Reading an antibody interface on ComEA

The antibody Fv studied here covers a patch of short helices and connecting loops on competence protein ComEA from Halomonadaceae. The patch offers small side chains, exposed backbone, some hydrophobic surface and acidic groups.

Target sequence: MSTYLLSPLLAVLLTLAQPATALEPEPIDVNTATIEQLVHLPGIGPAKAQAIIAEREANGPFLDAMDLTRTEGIGAATVSLLEQHLSF

Starting design: VH: EVQLVESGGGLVKPGGSLRLSCAASGFTFSNYWMHWVRQTPEKRLEWVATILRSGGRGYFPDSVKGRFTISRDNAKNSLYLQMNSLRAEDTAVYYCARLPVYPYSGSGVPEDVWGQGTTVTVSS VL: DIVMTQTPLSLSVTPGQPASISCKSSQRLLDSNGITVLNWYLQKPGQSPQLLIYYVSNRASGVPDRFSGSGSGTDFTLKISRVEAEDVGVYYCMQMFELPFTFGGGTKVEIK

Here is the predicted structure of the unmutated complex.
């Protein structure tokens, strides 16, 4: 019975009147991010997070979002999803 | 209402330069990747350049890399293509385009937008 | 570079008859998010290209249901179940999976 009061109110509060900039998470710096940070990115699971780290260590830091496509399995559609969540 | 309008095409000698412009209206320009696509006299379509939402260095095929640069001014809703060291094979109709890579949440259906094209002729 | 090979180069179709256009990529187009950015465009005479099908099989807004796209892996097909006069033009497939983005060579469709 205790979950009734918190769950609906939290869901309603999260969907109401959010200034997008006030609640946006900070961008993730892809060149310093840990696996734990990377797996929270859309389209990025543990295997891709490891591939991103391996790629930046072997071939140098990423210059921008599209440079992520040098990582196997990351194409332009994934970059389009990630772009707004990243910094470099 | 959604519109892209190219300008700046013309006749130029090999080795010359041109700057193409594209004016966008009817949509939030800064939310989209923007592209240049050209169509050759043989009716082949060739991707020429892409620039991401915030700008940056741009991306190009090897055929134009080092000779062309792409830029945008989000405050003016404008896209640019600087073409240097032009060659006869650069002769084409140049389109400014918004192309679907991934639909945004809530928009439903991806839409493309193409301008009418501007003609570049590189000839002696 | 991903080469996109379209066949046939041209089609002459009796009105009301079906048409089928093949587009083959030199490598798989599957992104890690499960989306294949393989789009089809139609350029009608005197016009700019316009989106017909996005992501292999989804019709763009306003596109009649006689147009359908299908395929997977490296083999993609555009079908027109009944060709009409307004379907005349050049059809192009395009991949936007990896740079450089590439188009097929085009298929001209005309009414005989």

HC and LC mark the binder's heavy and light chains, each numbered sequentially rather than by an antibody convention. All structures and outcomes here are computed predictions, untested by experiment. Each mutant is made from, and compared with, the working design, meaning the best one so far.

Would L to F at HC position 52, with Y to F at HC position 102, hurt how the binder sticks to ComEA? Yes, it is predicted to hurt. HC F52 keeps the leucine's contact with target E83 and adds A65 and M66, while HC F102 trades target L81 for S80. Elsewhere, LC S32 gains contacts, but HC W33 loses target A76 and HC R53 loses a backbone hydrogen bond to target E83. These losses may outweigh the gains, though neither substitution can be blamed alone.

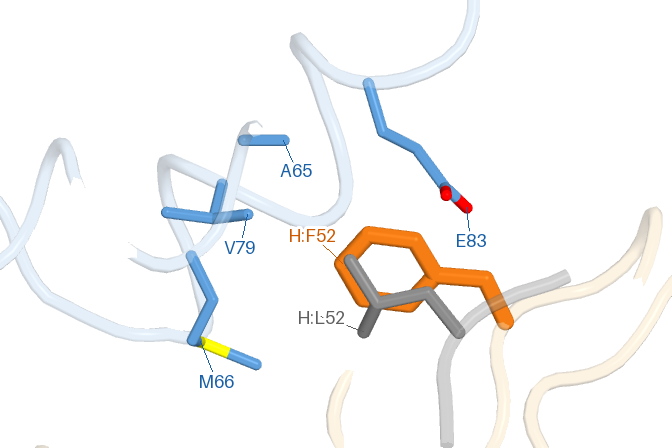
L to F at HC position 52, with the old side chain gray, the new one orange, and target A65, M66, V79 and E83 blue. Each close-up shows one of several predicted models, with close polar atoms joined by dashes; only those that persist from model to model count as bonds in the text.

Is D to M at LC position 31 harmful or helpful to the complex? Harmful, by prediction. In CDR-L1, the aspartate hydrogen-bonds to the backbone of target G75 and T78 and to the T78 side chain. Methionine makes no lasting contact, and LC S32 loses its backbone-to-backbone bond with target G73. A carboxylate probably suits this spot because a target helix begins here, leaving backbone NH groups in need of an acceptor.

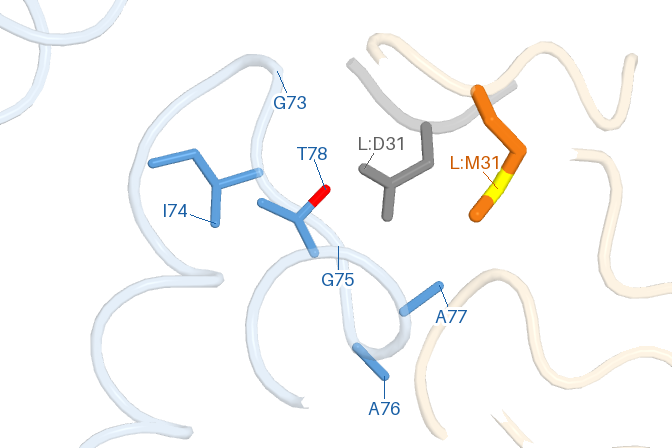
D to M at LC position 31, beside target G73 through T78.

Up, down or flat: where does predicted binding go with W to Y at HC position 33? Far down. The CDR-H1 tryptophan lies against target M66, A76, V79 and S80 and hydrogen-bonds to E83. With tyrosine, the binder cannot be placed reliably. The smaller ring presumably cannot both cover that surface and reach the acid as the indole does.

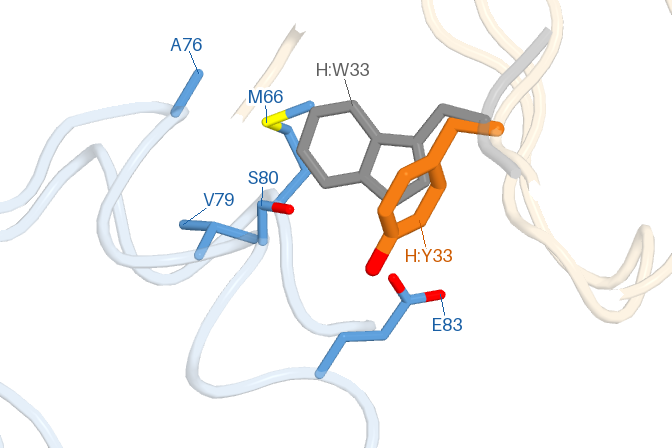
W to Y at HC position 33, laid onto the earlier pose, with target M66, A76, V79, S80 and E83.

Would passing over V to Q at HC position 101, with N to F at LC position 33, mean missing a better binder? Yes, it is predicted to bind better, and it becomes the working design. HC Q101 exchanges valine's contacts with target A76 and A77 for a hydrogen bond to S80. LC F33 rests against target T78, where asparagine had hydrogen-bonded to T78 and touched L81. Either the new polar bond or the aromatic contact could account for the gain.

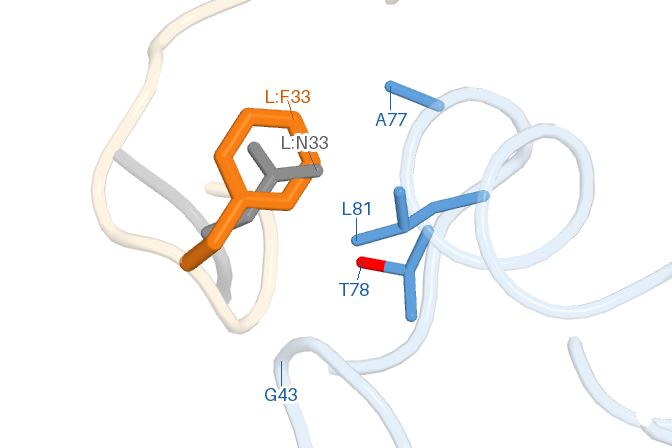
N to F at LC position 33, near target G43, A77, T78 and L81.

True or false: L to R at HC position 52, L to S at LC position 30 and S to Y at LC position 32 together change binding very little? False; predicted binding deteriorates sharply. HC L52 had touched target E83, LC L30 had no regular partner, and LC S32 had met target K48 while hydrogen-bonding to G73 and T78. Tyrosine may crowd that loop, but the mutant yields no dependable complex to inspect.

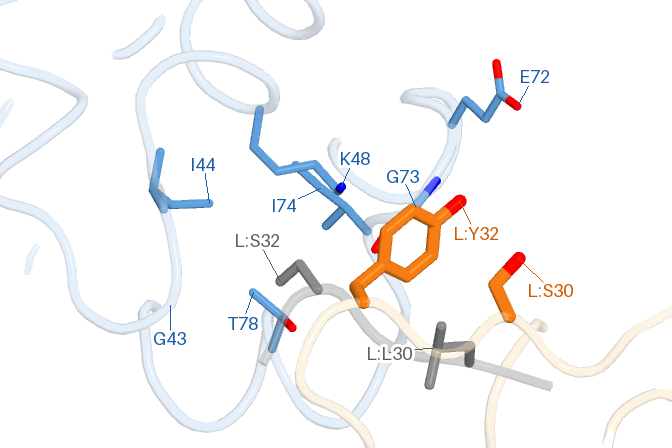
S to Y at LC position 32 and L to S at LC position 30, laid onto the earlier pose near target K48, G73 and T78.

Would R to F at HC position 53, with D to T at LC position 31, hurt binding? Yes, it is predicted to hurt badly, leaving the binder's placement uncertain. HC R53 had formed a salt bridge with target E83 and hydrogen bonds with S80, which a phenyl ring cannot supply. LC T31 lacks the carboxylate that had engaged target T78. Either loss could matter.

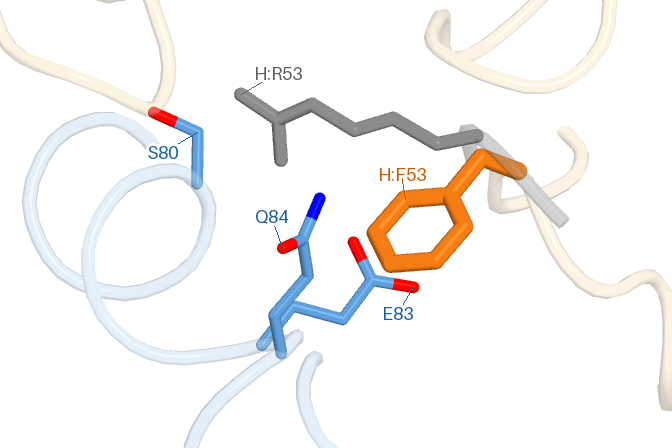
R to F at HC position 53, with target S80, E83 and Q84.

Is the LC combination of D to M at position 31, S to L at position 32 and V to I at position 37 harmful or helpful? Very harmful in the prediction, with no trustworthy arrangement of the complex. Hydrophobic side chains replace the groups that hydrogen-bonded to target T78, whereas LC V37 had only grazed target A77. The methionine was already unfavorable alone, and the other substitutions appear to compound the damage.

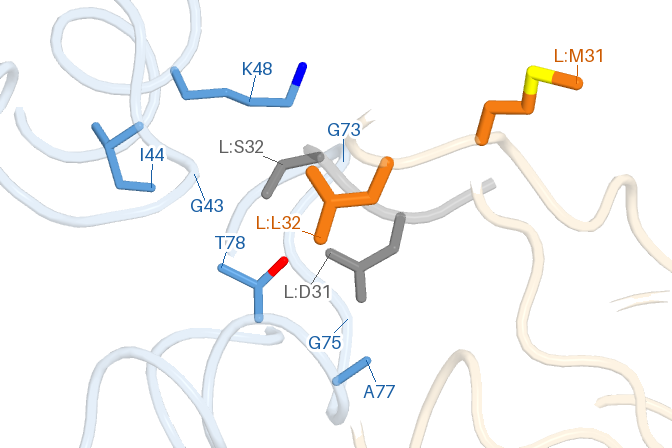
S to L at LC position 32 and D to M at LC position 31, laid onto the earlier pose near target K48, G73, G75 and T78.

Does modelled binding go up, down or stay flat with W to M at HC position 33, Q to F at HC position 101 and S to D at LC position 32? Steeply down. The mutant gives up the indole covering target M66 and V79 and the amide bonded to S80, and it puts a charge beside the target's G73 loop. Its binding geometry is unresolved, and these effects cannot be separated.

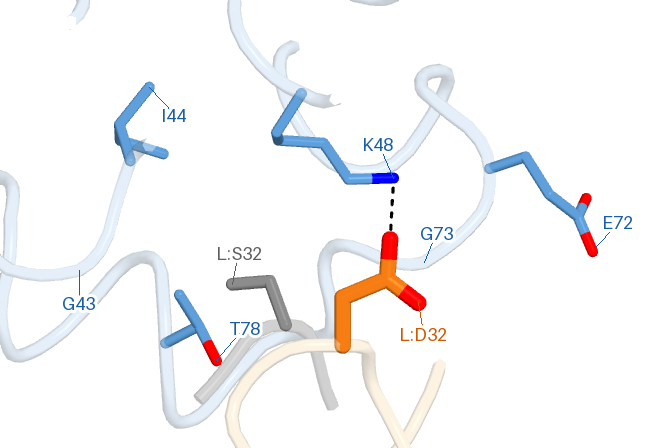
S to D at LC position 32, near target K48, E72, G73 and T78.

Would skipping Q to K at HC position 101, with M to W at LC position 96, mean missing a better binder? No; expected binding declines greatly. HC K101 loses the hydrogen bond to target S80. LC W96 presses against target A77, which methionine only brushed. HC R57 gains a salt bridge to target D67, but HC R53 loses backbone-mediated bonds with target S80 and E83, suggesting an unfavorable shift across the interface.

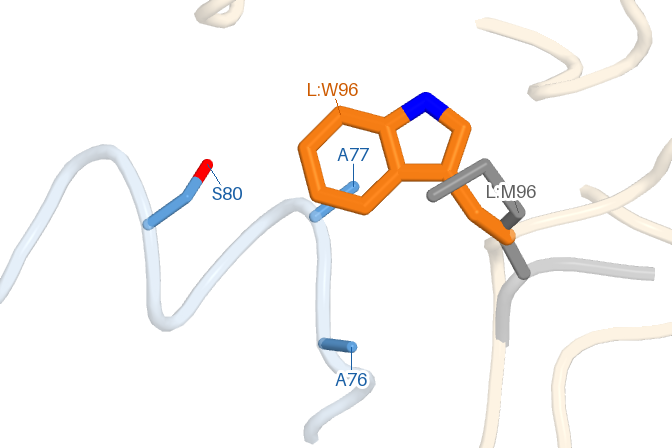
M to W at LC position 96, with target A76, A77 and S80.

True or false: F to Y at LC position 101 leaves binding about where it was? False; computed binding becomes far worse. Both rings sit against target A76, so the contacts do not explain the result. One possibility is that the added hydroxyl is buried without room or a hydrogen-bond partner.

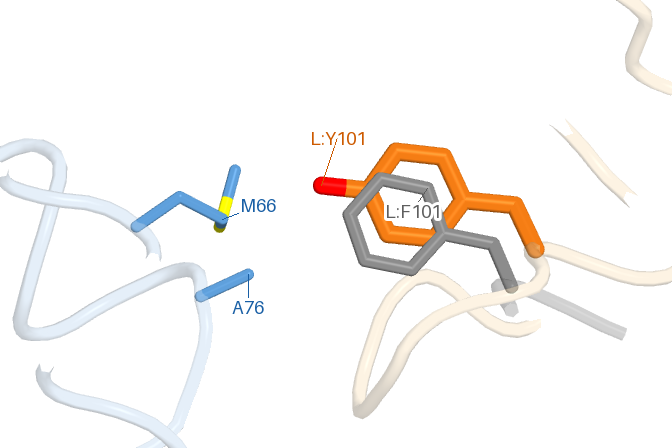
F to Y at LC position 101, with target M66 and A76.

Would E to L at LC position 98 hurt the binder's hold on the target? No, it is predicted to help greatly, and the substitution joins the working design. The CDR-L3 glutamate had no consistent target contact, whereas leucine settles against target T69. The gain plausibly comes from nonpolar contact with the threonine, perhaps aided by removing an unpaired charge.

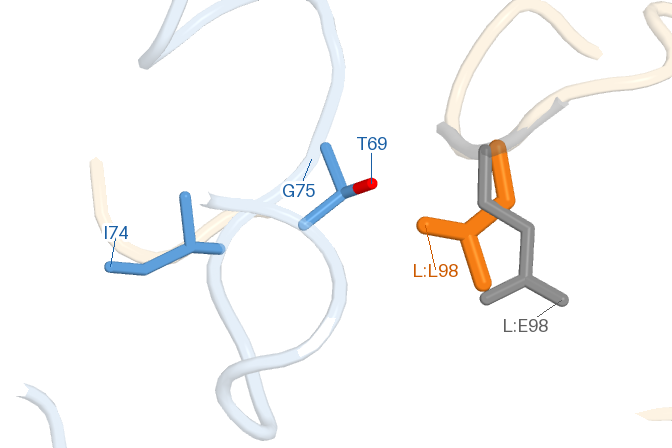
E to L at LC position 98, with target T69, I74 and G75.

Is D to N at LC position 31, with S to V at LC position 32, harmful or helpful? Strongly harmful, as modelled. LC D31 had hydrogen-bonded to the backbone of target G75, A77 and T78, yet the similarly sized asparagine holds no stable contact. LC V32 only skims target K48, G73 and T78, without serine's hydrogen bonds. This suggests that charge and bonding geometry matter here beyond size.

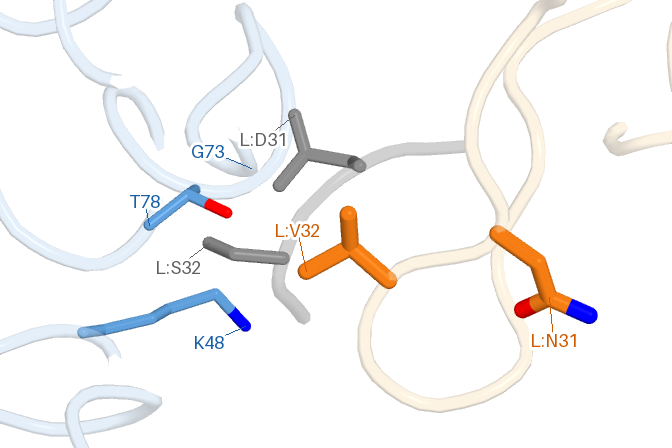
D to N at LC position 31 and S to V at LC position 32, with the old binder laid onto the new pose near target K48, G73 and T78.

Up, down or flat: how does predicted binding respond to W to Y at HC position 33, P to F at HC position 103 and D to Q at LC position 31? Far down, with no credible placement. The tyrosine was damaging alone, and glutamine removes the charge facing the backbone around target T78. HC P103 had only lightly met target L81, and the effect of replacing it is masked.

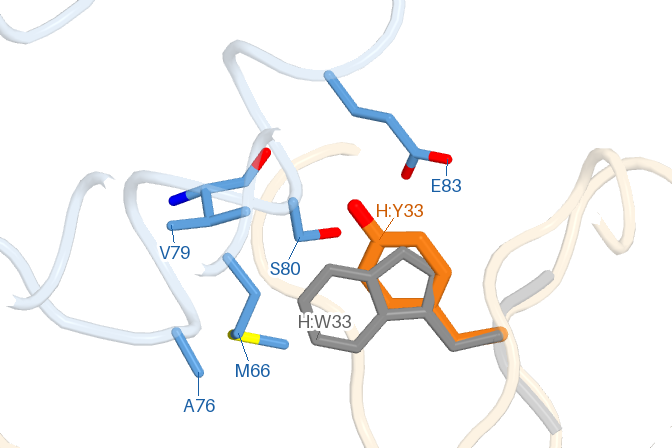
W to Y at HC position 33, laid onto the earlier pose beside target M66, A76, V79, S80 and E83.

Would omitting the mutant with W to L at HC position 33, D to T at LC position 31 and L to H at LC position 98 mean missing a better binder? No; predicted binding falls steeply, and no reliable complex emerges. The replaced residues had respectively covered target M66 and V79, bonded to T78 and touched T69. Disturbing all these sites probably removes too much support.

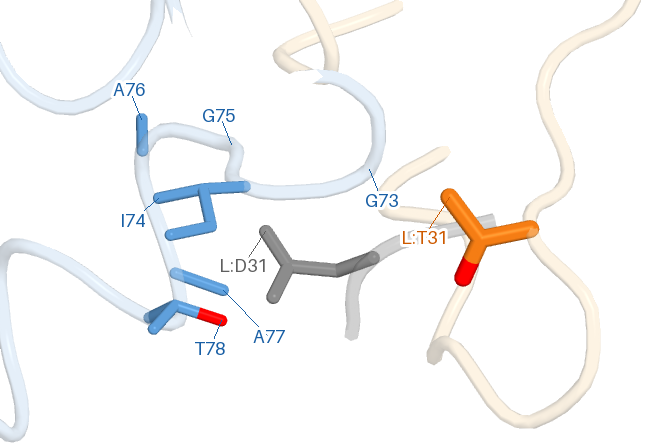
D to T at LC position 31, laid onto the earlier pose beside target G73 through T78.

True or false: the LC substitutions F to G at position 33, F to Y at position 97 and L to I at position 99 change binding very little? False; predicted binding improves, and all are carried forward. LC G33 gives up contacts with target T78 and L81. LC Y97 keeps target G75 and the backbone bond to A76 but leaves G73, while LC I99 still meets target M66. HC Y102 now reaches target A77, and LC S32 swaps its hydrogen bond to target T78 for one to the G43 backbone. HC Q101 loses its bond to target S80. The loops may settle more favorably, but no single substitution can take the credit.

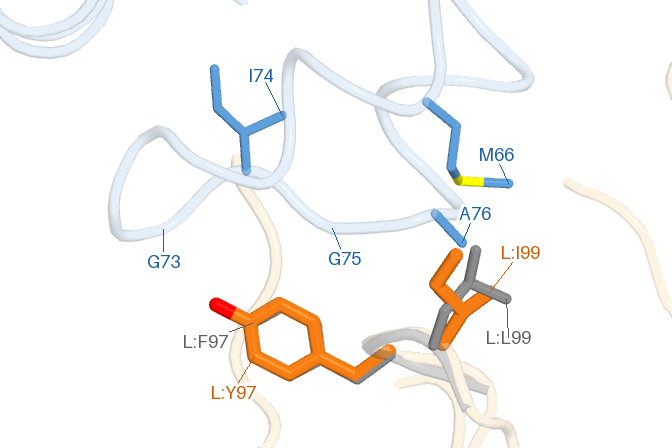
F to Y at LC position 97 and L to I at LC position 99, with target M66, G73, G75 and A76.

That mutant is the best design overall, with a confidently modelled interface and far better predicted binding than the start. It carries HC Q101 and LC G33, Y97, L98 and I99.

Final design: VH: EVQLVESGGGLVKPGGSLRLSCAASGFTFSNYWMHWVRQTPEKRLEWVATILRSGGRGYFPDSVKGRFTISRDNAKNSLYLQMNSLRAEDTAVYYCARLPQYPYSGSGVPEDVWGQGTTVTVSS VL: DIVMTQTPLSLSVTPGQPASISCKSSQRLLDSGGITVLNWYLQKPGQSPQLLIYYVSNRASGVPDRFSGSGSGTDFTLKISRVEAEDVGVYYCMQMYLIPFTFGGGTKVEIK

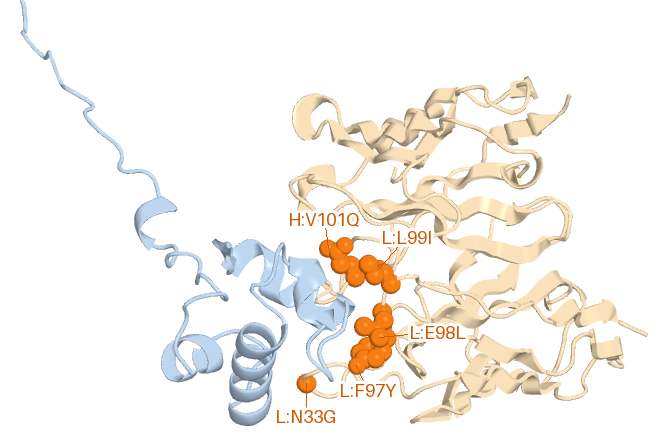
The whole final complex, with the target pale blue, the binder pale orange and side chains that differ from the start as orange spheres.

The predictions favor a broad indole at HC 33, covering target M66, A76, V79 and S80 while bonding to E83, and an aspartate at LC 31, facing the backbone from target G75 to T78. They also favor leucine over glutamate at LC 98, against target T69, and phenylalanine at LC 101, against target A76. The best design keeps a small polar serine at LC 32, a hydrophobic residue at LC 99, and arginines at HC 53 and 57 paired with target E83 and D64, although no mutant isolates their contributions. By these predictions, the things to avoid are shrinking HC W33, replacing the LC D31 carboxylate with a neutral group, and adding a hydroxyl to LC F101.